A binder for this site on a Fido domain-containing protein from Bacteroidota faces a problem of mixed chemistry. The surface is mostly helical, with aromatic and aliphatic side chains lying among charged ones. Covering the oily parts pays only if the shapes fit and nearby polar groups keep a partner or access to water.

Target sequence: MTKSGKNNRAGMTEFVDYQLVKGTLSQGFKYYAALTDPFARAIFMMFMISEVHPFNDGNGRVARVMMNAEFVRADQSRIIVPTVFREDYILALRKLTRHKDPLAYINVMTKLHQFSDNLYGTDFKELKNYLATCNAYEEPSQAKLQIIDRTIIE

Starting binder, a 91-residue helical miniprotein: MSKLSKKTKELLAVQFIKFMAKDDDEAEELKKKIGLENVKLSEAVQEAIDNYEDGEEFAEAQIAAISAPKSGGKPSPKLLRRLLRLMAKRR

Predicted starting complex, target first:
């Protein structure tokens, strides 16, 4: 079933994909517009745009721009996905796209947002040390992200 | 900063499911699989979703933003402004 999906995404199905994408985004925007919590709006928008079509590699960049626009408007931190957490993020997206199970994605994005709330200040050395304490630069197979409330340790 | 209550997480999950599902029957099946069978969008929220008028305009603008080869996947300033206005209209 999925063996030919790459060709369909990139070549012969571009017009069909356009109609499906238009319908999907139109419907998704209705659900998005009914959300009131800025974080909920942001992560719904992120998913809707990043996963809706296969036209090119730019979906992820556009999705992040739109998600971050919600965060900027709400005066909230942008989400940063550290290297150590990359696999958890991908697995959560997979559960949502393949099994239509959103819980892992919501929880992962909540954790990432909490982590990102701690990434502030102008002292590069202090921030670098904090990130190391969180295992942020580690490979996913070697460590787990540690989310430490920076205000408690200051 | 972001601190979703359990109730808000569950309502958001139902909205994802309704977005992903083919129809109402699949949506209810999916809710059961993850233990959310008793979580419902309020009638007011469902009515707001059903009556929302700008979905097609958003979709066309968003596709234009994604498809613009010169932008490398970034929306043009004019298109970004249009998208931001659409995102804010529900206030």
């Amino acid at each position: 079933m999925t063996k030919s999906g790459k060709n369909n995404r990139a070549g012969m199905t571009e017009f069909v994909d356009y109609q499906l994408v238009k319908g999907t985004l139109s419907q998704g925007f209705k659900y998005y517009a009914a959300l009131t919590d800025p974080f909920a709006r942001a992560i719904f928008m992120m998913f809707m745009i990043s996963e809706v079509h296969p036209f090119n590699d730019g979906n992820g960049r556009v999705a992040r721009v739109m998600m971050n626009a919600e965060f900027v408007r709400a005066d909230q931190s942008r989400i940063i996905v550290p290297t150590v957490f990359r696999e958890d993020y991908i697995l959560a997206l997979r559960k949502l796209t393949r099994h239509k199970d959103p819980l892992a994605y919501i929880n992962v994005m909540t954790k990432l947002h909490q982590f990102s709330d701690n990434l502030y200040g102008t002292d590069f050395k202090e921030l670098k040390n904090y990130l190391a304490t969180c295992n942020a630069y580690e490979e996913p197979s070697q460590a787990k992200l540690q989310i430490i409330d920076r205000t408690i340790i200051e | 900063m972001s601190k979703l209550s359990k109730k808000t997480k569950e309502l958001l999950a139902v909205q994802f499911i309704k977005f992903m599902a083919k129809d109402d029957d699949e949506a209810e099946e999916l809710k059961k699989k993850i233990g959310l069978e008793n979580v419902k969008l309020s009638e007011a929220v469902q009515e707001a979703i059903d009556n929302y008028e700008d979905g097609e305009e958003f979709a066309e603008a968003q596709i234009a933003a994604i498809s613009a080869p010169k932008s490398g996947g970034k929306p043009s300033p004019k298109l970004l402004r249009r998208l931001l206005r659409l995102m804010a209209k529900r206030r």

Every structure here, like every gain, loss or tie, is computed rather than measured.

## Mutant 1: positions 34 and 69

Ile34Phe + Pro69Glu is predicted to bind better than the start. In binder helix 2, Phe34 keeps isoleucine's contacts with target Asp101, Pro102 and Leu103 and adds Lys100. In helix 4, Pro69 has no lasting partner, whereas Glu69 hydrogen-bonds to target His53 and the backbone of Arg61 and Val62. Either swap could be responsible, and both enter the running best.

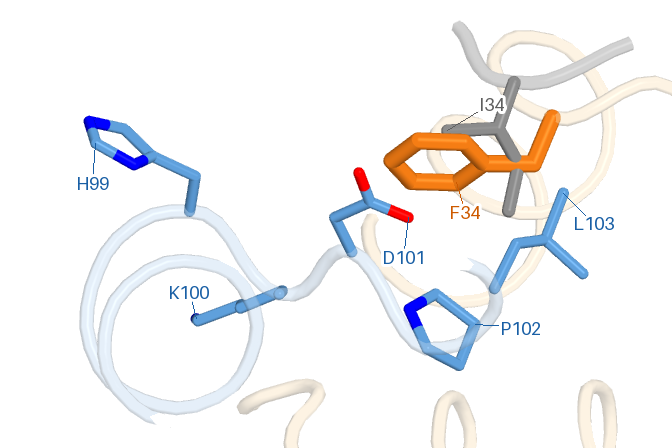
Ile34Phe near target Lys100, Asp101, Pro102 and Leu103, with the old side chain gray, the new one orange and target residues blue. Dashes in these pictures mark polar contacts in a single prediction; the text goes by what most predictions agree on, which may be fewer bonds.

## Mutant 2: positions 55 and 58

Gly55Tyr + Phe58Ile ranks worse. In helix 4, Tyr55 covers target Ser26, Phe29 and Lys30, where glycine makes little contact. However, Ile58 retains only Phe29, giving up the ring's reach to target Met45 and Met48. That lost nonpolar contact may outweigh the gain, and the pair is dropped.

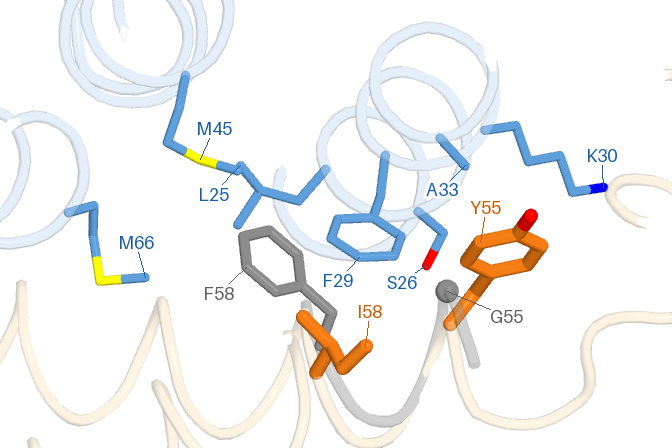
Phe58Ile and Gly55Tyr beside target Ser26, Phe29, Lys30 and Met45.

## Mutant 3: position 9

Lys9Tyr leaves predicted binding about the same. This helix 1 position still touches target Ile106 and hydrogen-bonds to Asn107, and the ring adds Leu103. Tyrosine seems simply to take over lysine's job, so lysine stays.

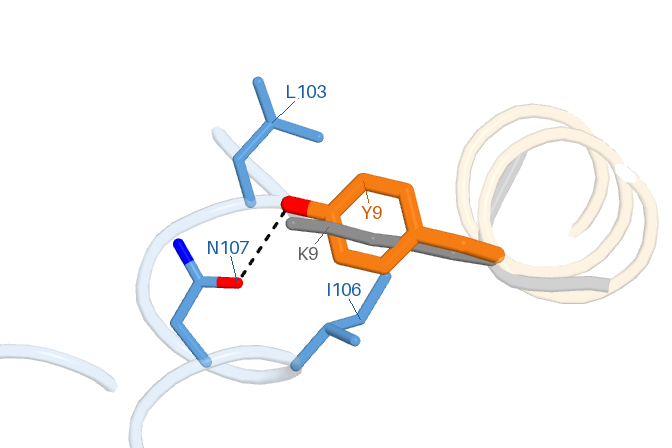
Lys9Tyr with target Leu103, Ile106 and Asn107.

## Mutant 4: positions 58 and 87

With Phe58Glu + Met87Phe, the modelled interaction gets much weaker. Glu58 loses the ring's contacts with target Phe29, Met45 and Met48, a patch offering a carboxylate little. In helix 5, Met87 touches target Tyr32, Met45, Met66 and Glu70 and forms a backbone hydrogen bond with Arg41; Phe87 keeps only Met66. Both losses could matter, and neither swap is kept.

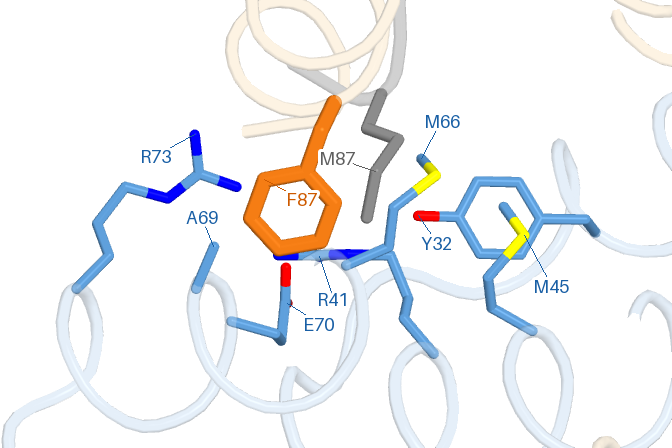
Met87Phe among target Tyr32, Arg41, Met45, Met66 and Glu70.

## Mutant 5: positions 16 and 87

Phe16Leu + Met87Phe underperforms badly in silico and is discarded. In helix 1, Leu16 still meets target Phe44, Phe47, Leu96, Pro102 and Ile106, but loses Tyr105. This time Phe87 keeps methionine's neighbors and adds target Arg73, yet the hydrogen bond to Arg41 disappears again. Two poor results cast suspicion on Phe87 without isolating it.

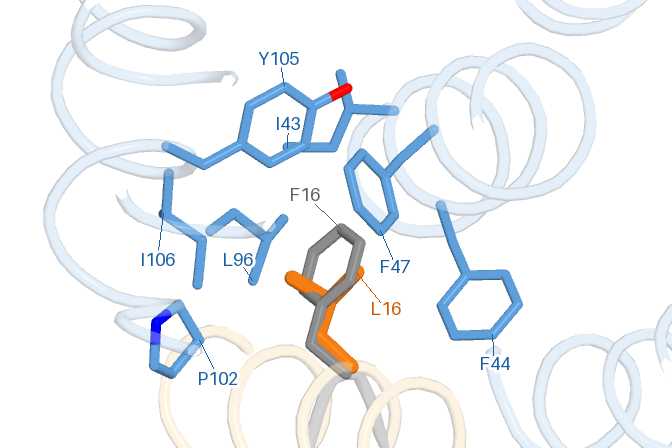
Phe16Leu surrounded by target Phe44, Phe47, Leu96, Pro102, Tyr105 and Ile106.

## Mutant 6: position 59

Ala59Val is predicted to impair binding severely. Alanine in helix 4 nestles against target Lys22, Leu25 and Ser26. Valine trades Ser26 for Phe29, while binder Glu56 loses touch with target Lys22 and binder Phe58 with target Met48. The space probably suits only a small side chain, so alanine remains.

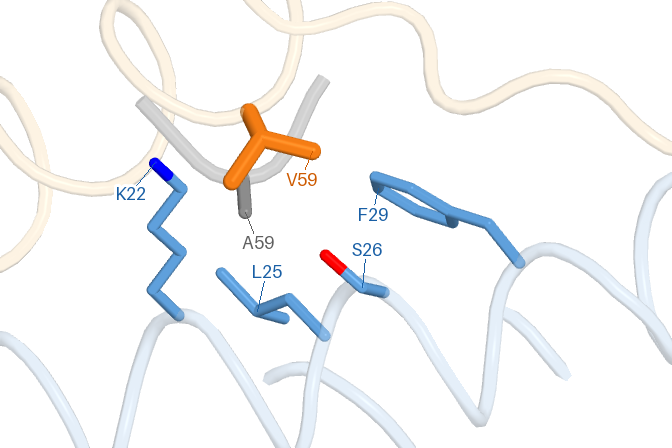
Ala59Val facing target Lys22, Leu25, Ser26 and Phe29.

## Mutant 7: position 15

Gln15Ala ranks far worse. From helix 1, glutamine lies along target Tyr31, Leu35 and Phe44 and hydrogen-bonds to the Tyr31 backbone. Alanine reaches only Phe44, and the binder settles into a different position. Glutamine is retained, and its combination of length and a polar tip appears to anchor this helix.

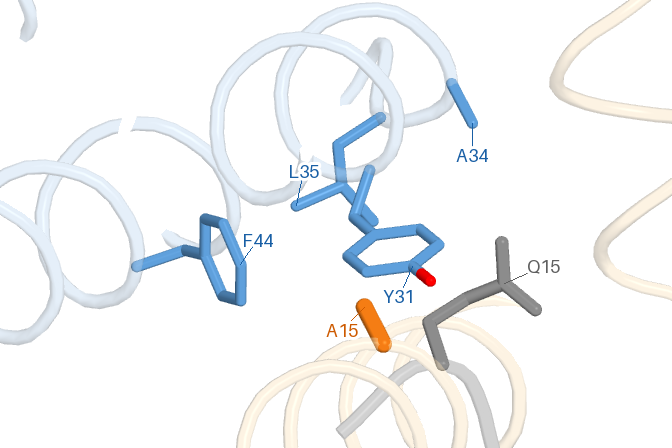
Gln15Ala next to target Tyr31, Leu35 and Phe44.

## Mutant 8: positions 16 and 52

Phe16Leu + Tyr52Phe ranks about level with the running best and is not adopted. Leu16 again misses target Tyr105. In a binder loop, Phe52 keeps tyrosine's contacts with target Phe29 and Lys30 and adds Ala33. Unless the swaps offset each other, leucine is tolerated at 16, which points further toward Phe87 as the trouble in mutant 5.

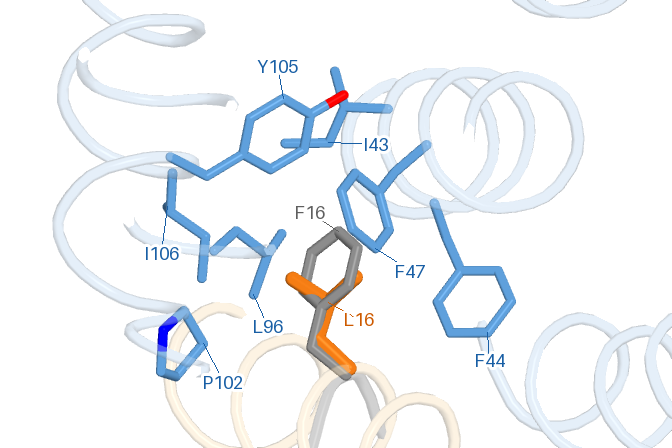
Phe16Leu with target Phe44, Phe47, Leu96, Tyr105 and Ile106.

## Mutant 9: position 62

With Gln62Ile, the modelled interaction gets stronger. Glutamine in helix 4 touches target Leu25 and Ile49; isoleucine holds both and adds Phe29 and Met66. Nearby, binder Phe58 gains target Tyr32 and Met66. A branched hydrocarbon probably suits this oily hollow better than an amide, which is costly to strip of water. Ile62 joins Phe34 and Glu69 in the running best.

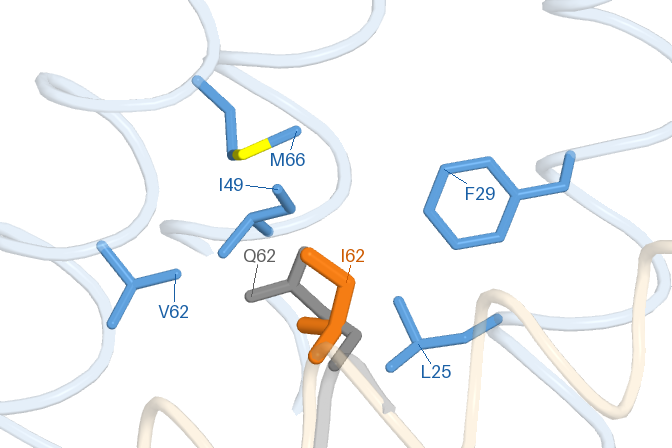
Gln62Ile amid target Leu25, Phe29, Ile49 and Met66.

## Mutant 10: positions 88 and 91

Ala88Tyr + Arg91Met makes no appreciable difference in silico. Both original residues, near the binder's C-terminus, only graze the target. Tyr88 now hydrogen-bonds to target Glu70 and leans on Arg73, while Met91 meets Arg41. Such contacts with charged groups may gain little over contact with water, and the pair is left out.

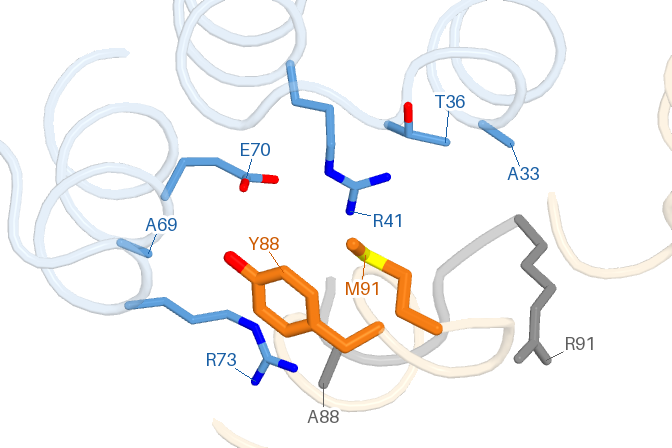
Ala88Tyr and Arg91Met near target Arg41, Glu70 and Arg73.

## Mutant 11: positions 12 and 69

Leu12Lys + Glu69Gln is predicted to bind much worse and is set aside. Leu12 in helix 1 sits among target Leu35, Ala40, Ile43, Phe44 and Ile106. Lysine keeps only Ala40 and forms a salt bridge with target Asp37. Meanwhile Gln69 loses the salt bridge that Glu69 makes with target Arg61 in the running best, though it hydrogen-bonds to the target's Val62 backbone. Vacating the hydrophobic pocket is a likely cost, but both swaps may contribute.

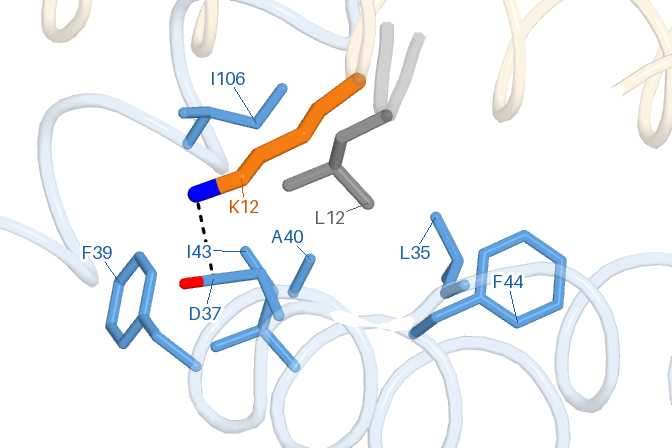
Leu12Lys with target Leu35, Asp37, Ala40, Ile43, Phe44 and Ile106.

## Mutant 12: position 69

Glu69Pro, a return to the starting residue, ranks worse. Proline gives up the contact with target Gly58 and the salt bridge to Arg61, and finds no stable replacement. This single swap shows that glutamate helps in the current model, plausibly through charge pairing and a better fit to helical geometry. Glu69 stays.

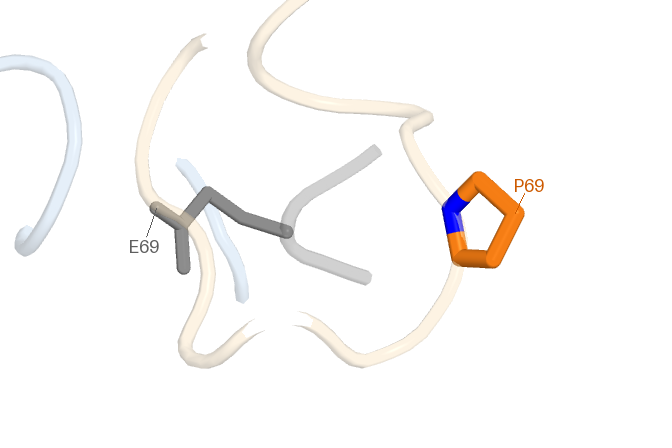
Glu69Pro, with the old binder laid onto the new pose and no target residue close enough to draw.

## Mutant 13: positions 9 and 59

Lys9Gln + Ala59Met underperforms by a wide margin in silico and is rejected. Gln9 loses the hydrogen bond to target Asn107 and only brushes Ile106. Met59 keeps alanine's neighbors, but binder Glu56 loses its contacts with target Lys22 and Ser26. Crowding at 59 would agree with the valine result, although position 9 may share the blame.

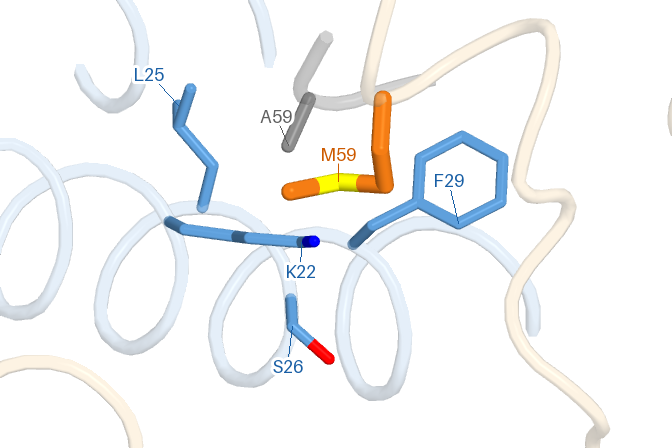
Ala59Met against target Lys22, Leu25 and Ser26.

## Mutant 14: positions 18 and 62

Lys18Tyr + Ile62Phe ranks far worse, and neither swap is carried forward. In helix 1, Tyr18 touches target Tyr31 just as lysine does. Phe62, despite its size, keeps only target Leu25 and Ile49, losing Phe29 and Met66. A flat ring may fit the hollow poorly, though the swaps are not tested separately.

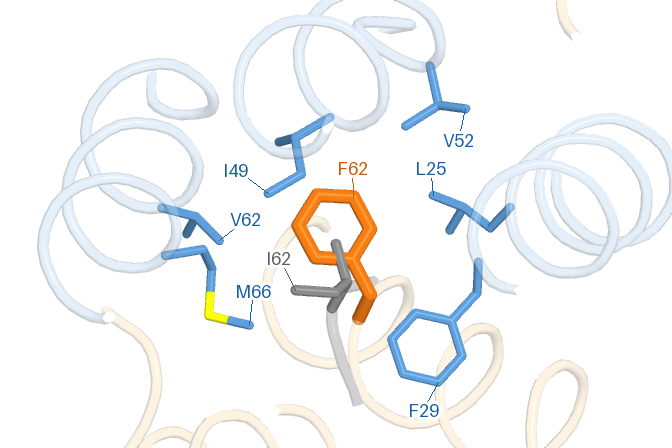
Ile62Phe beside target Leu25, Phe29, Ile49 and Met66.

## Mutant 15: positions 13 and 62

Ala13Leu + Ile62Met is predicted to bind worse and is not kept. In helix 1, Leu13 extends alanine's contact with target Pro102 to Leu103 and Ile106, but binder Ile17 loses Pro102. Met62 retains target Leu25, Ile49 and Met66 while missing Phe29. Either swap could be at fault, yet of the residues tried at 62, only isoleucine reaches Phe29.

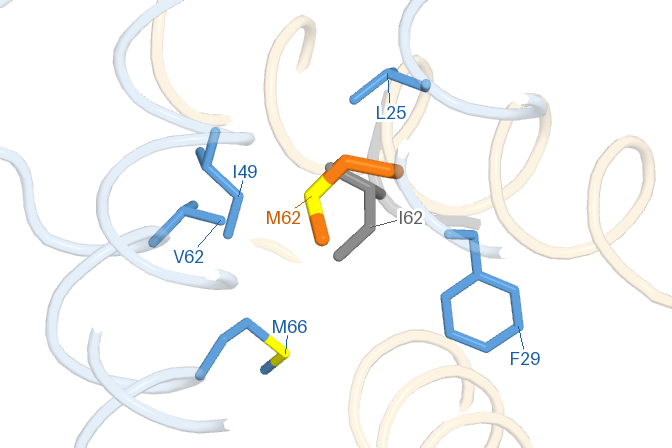
Ile62Met with target Leu25, Phe29, Ile49 and Met66.

## What the predictions favor

The best design overall is mutant 9, carrying Ile34Phe + Gln62Ile + Pro69Glu. It ranks far better than the start, and its interface is modelled with confidence.

Final sequence: MSKLSKKTKELLAVQFIKFMAKDDDEAEELKKKFGLENVKLSEAVQEAIDNYEDGEEFAEAIIAAISAEKSGGKPSPKLLRRLLRLMAKRR

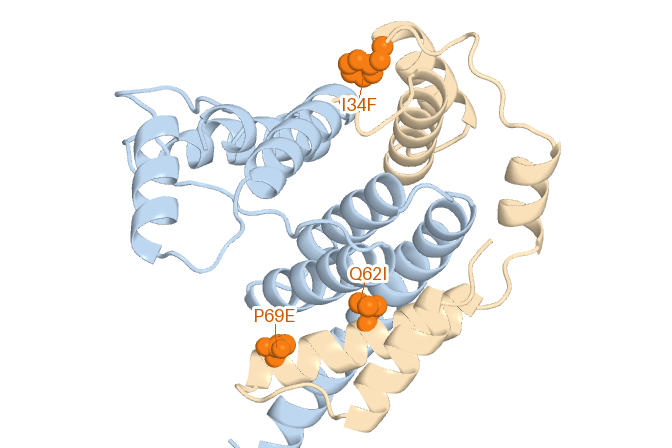
The final complex, with the target pale blue, the binder pale orange and side chains that differ from the start as orange spheres.

The predictions favor well-fitted nonpolar side chains on two target patches. Binder Leu12, Phe16, Phe19 and Met20 cover the region around target Phe44, Phe47 and Ile106, with Phe34 alongside at target Pro102. Binder Phe58, Ile62 and Met87 cover the region around target Phe29, Met45 and Met66. Single swaps support a branched hydrophobe at 62 and a small residue at 59; the case for Leu12, Phe34, Phe58 and Met87 rests on paired swaps.

Polar residues are favored where they have a specific partner: binder Gln15 with the target's Tyr31 backbone, Glu69 with target Arg61, and perhaps a hydrogen-bonding side chain at 9 with target Asn107. The models argue against shortening 15, enlarging 59 or placing proline at 69, and more tentatively against charges at 12 or 58 and aromatic rings at 62 or 87. Extra contacts at the C-terminal edge bring no predicted gain.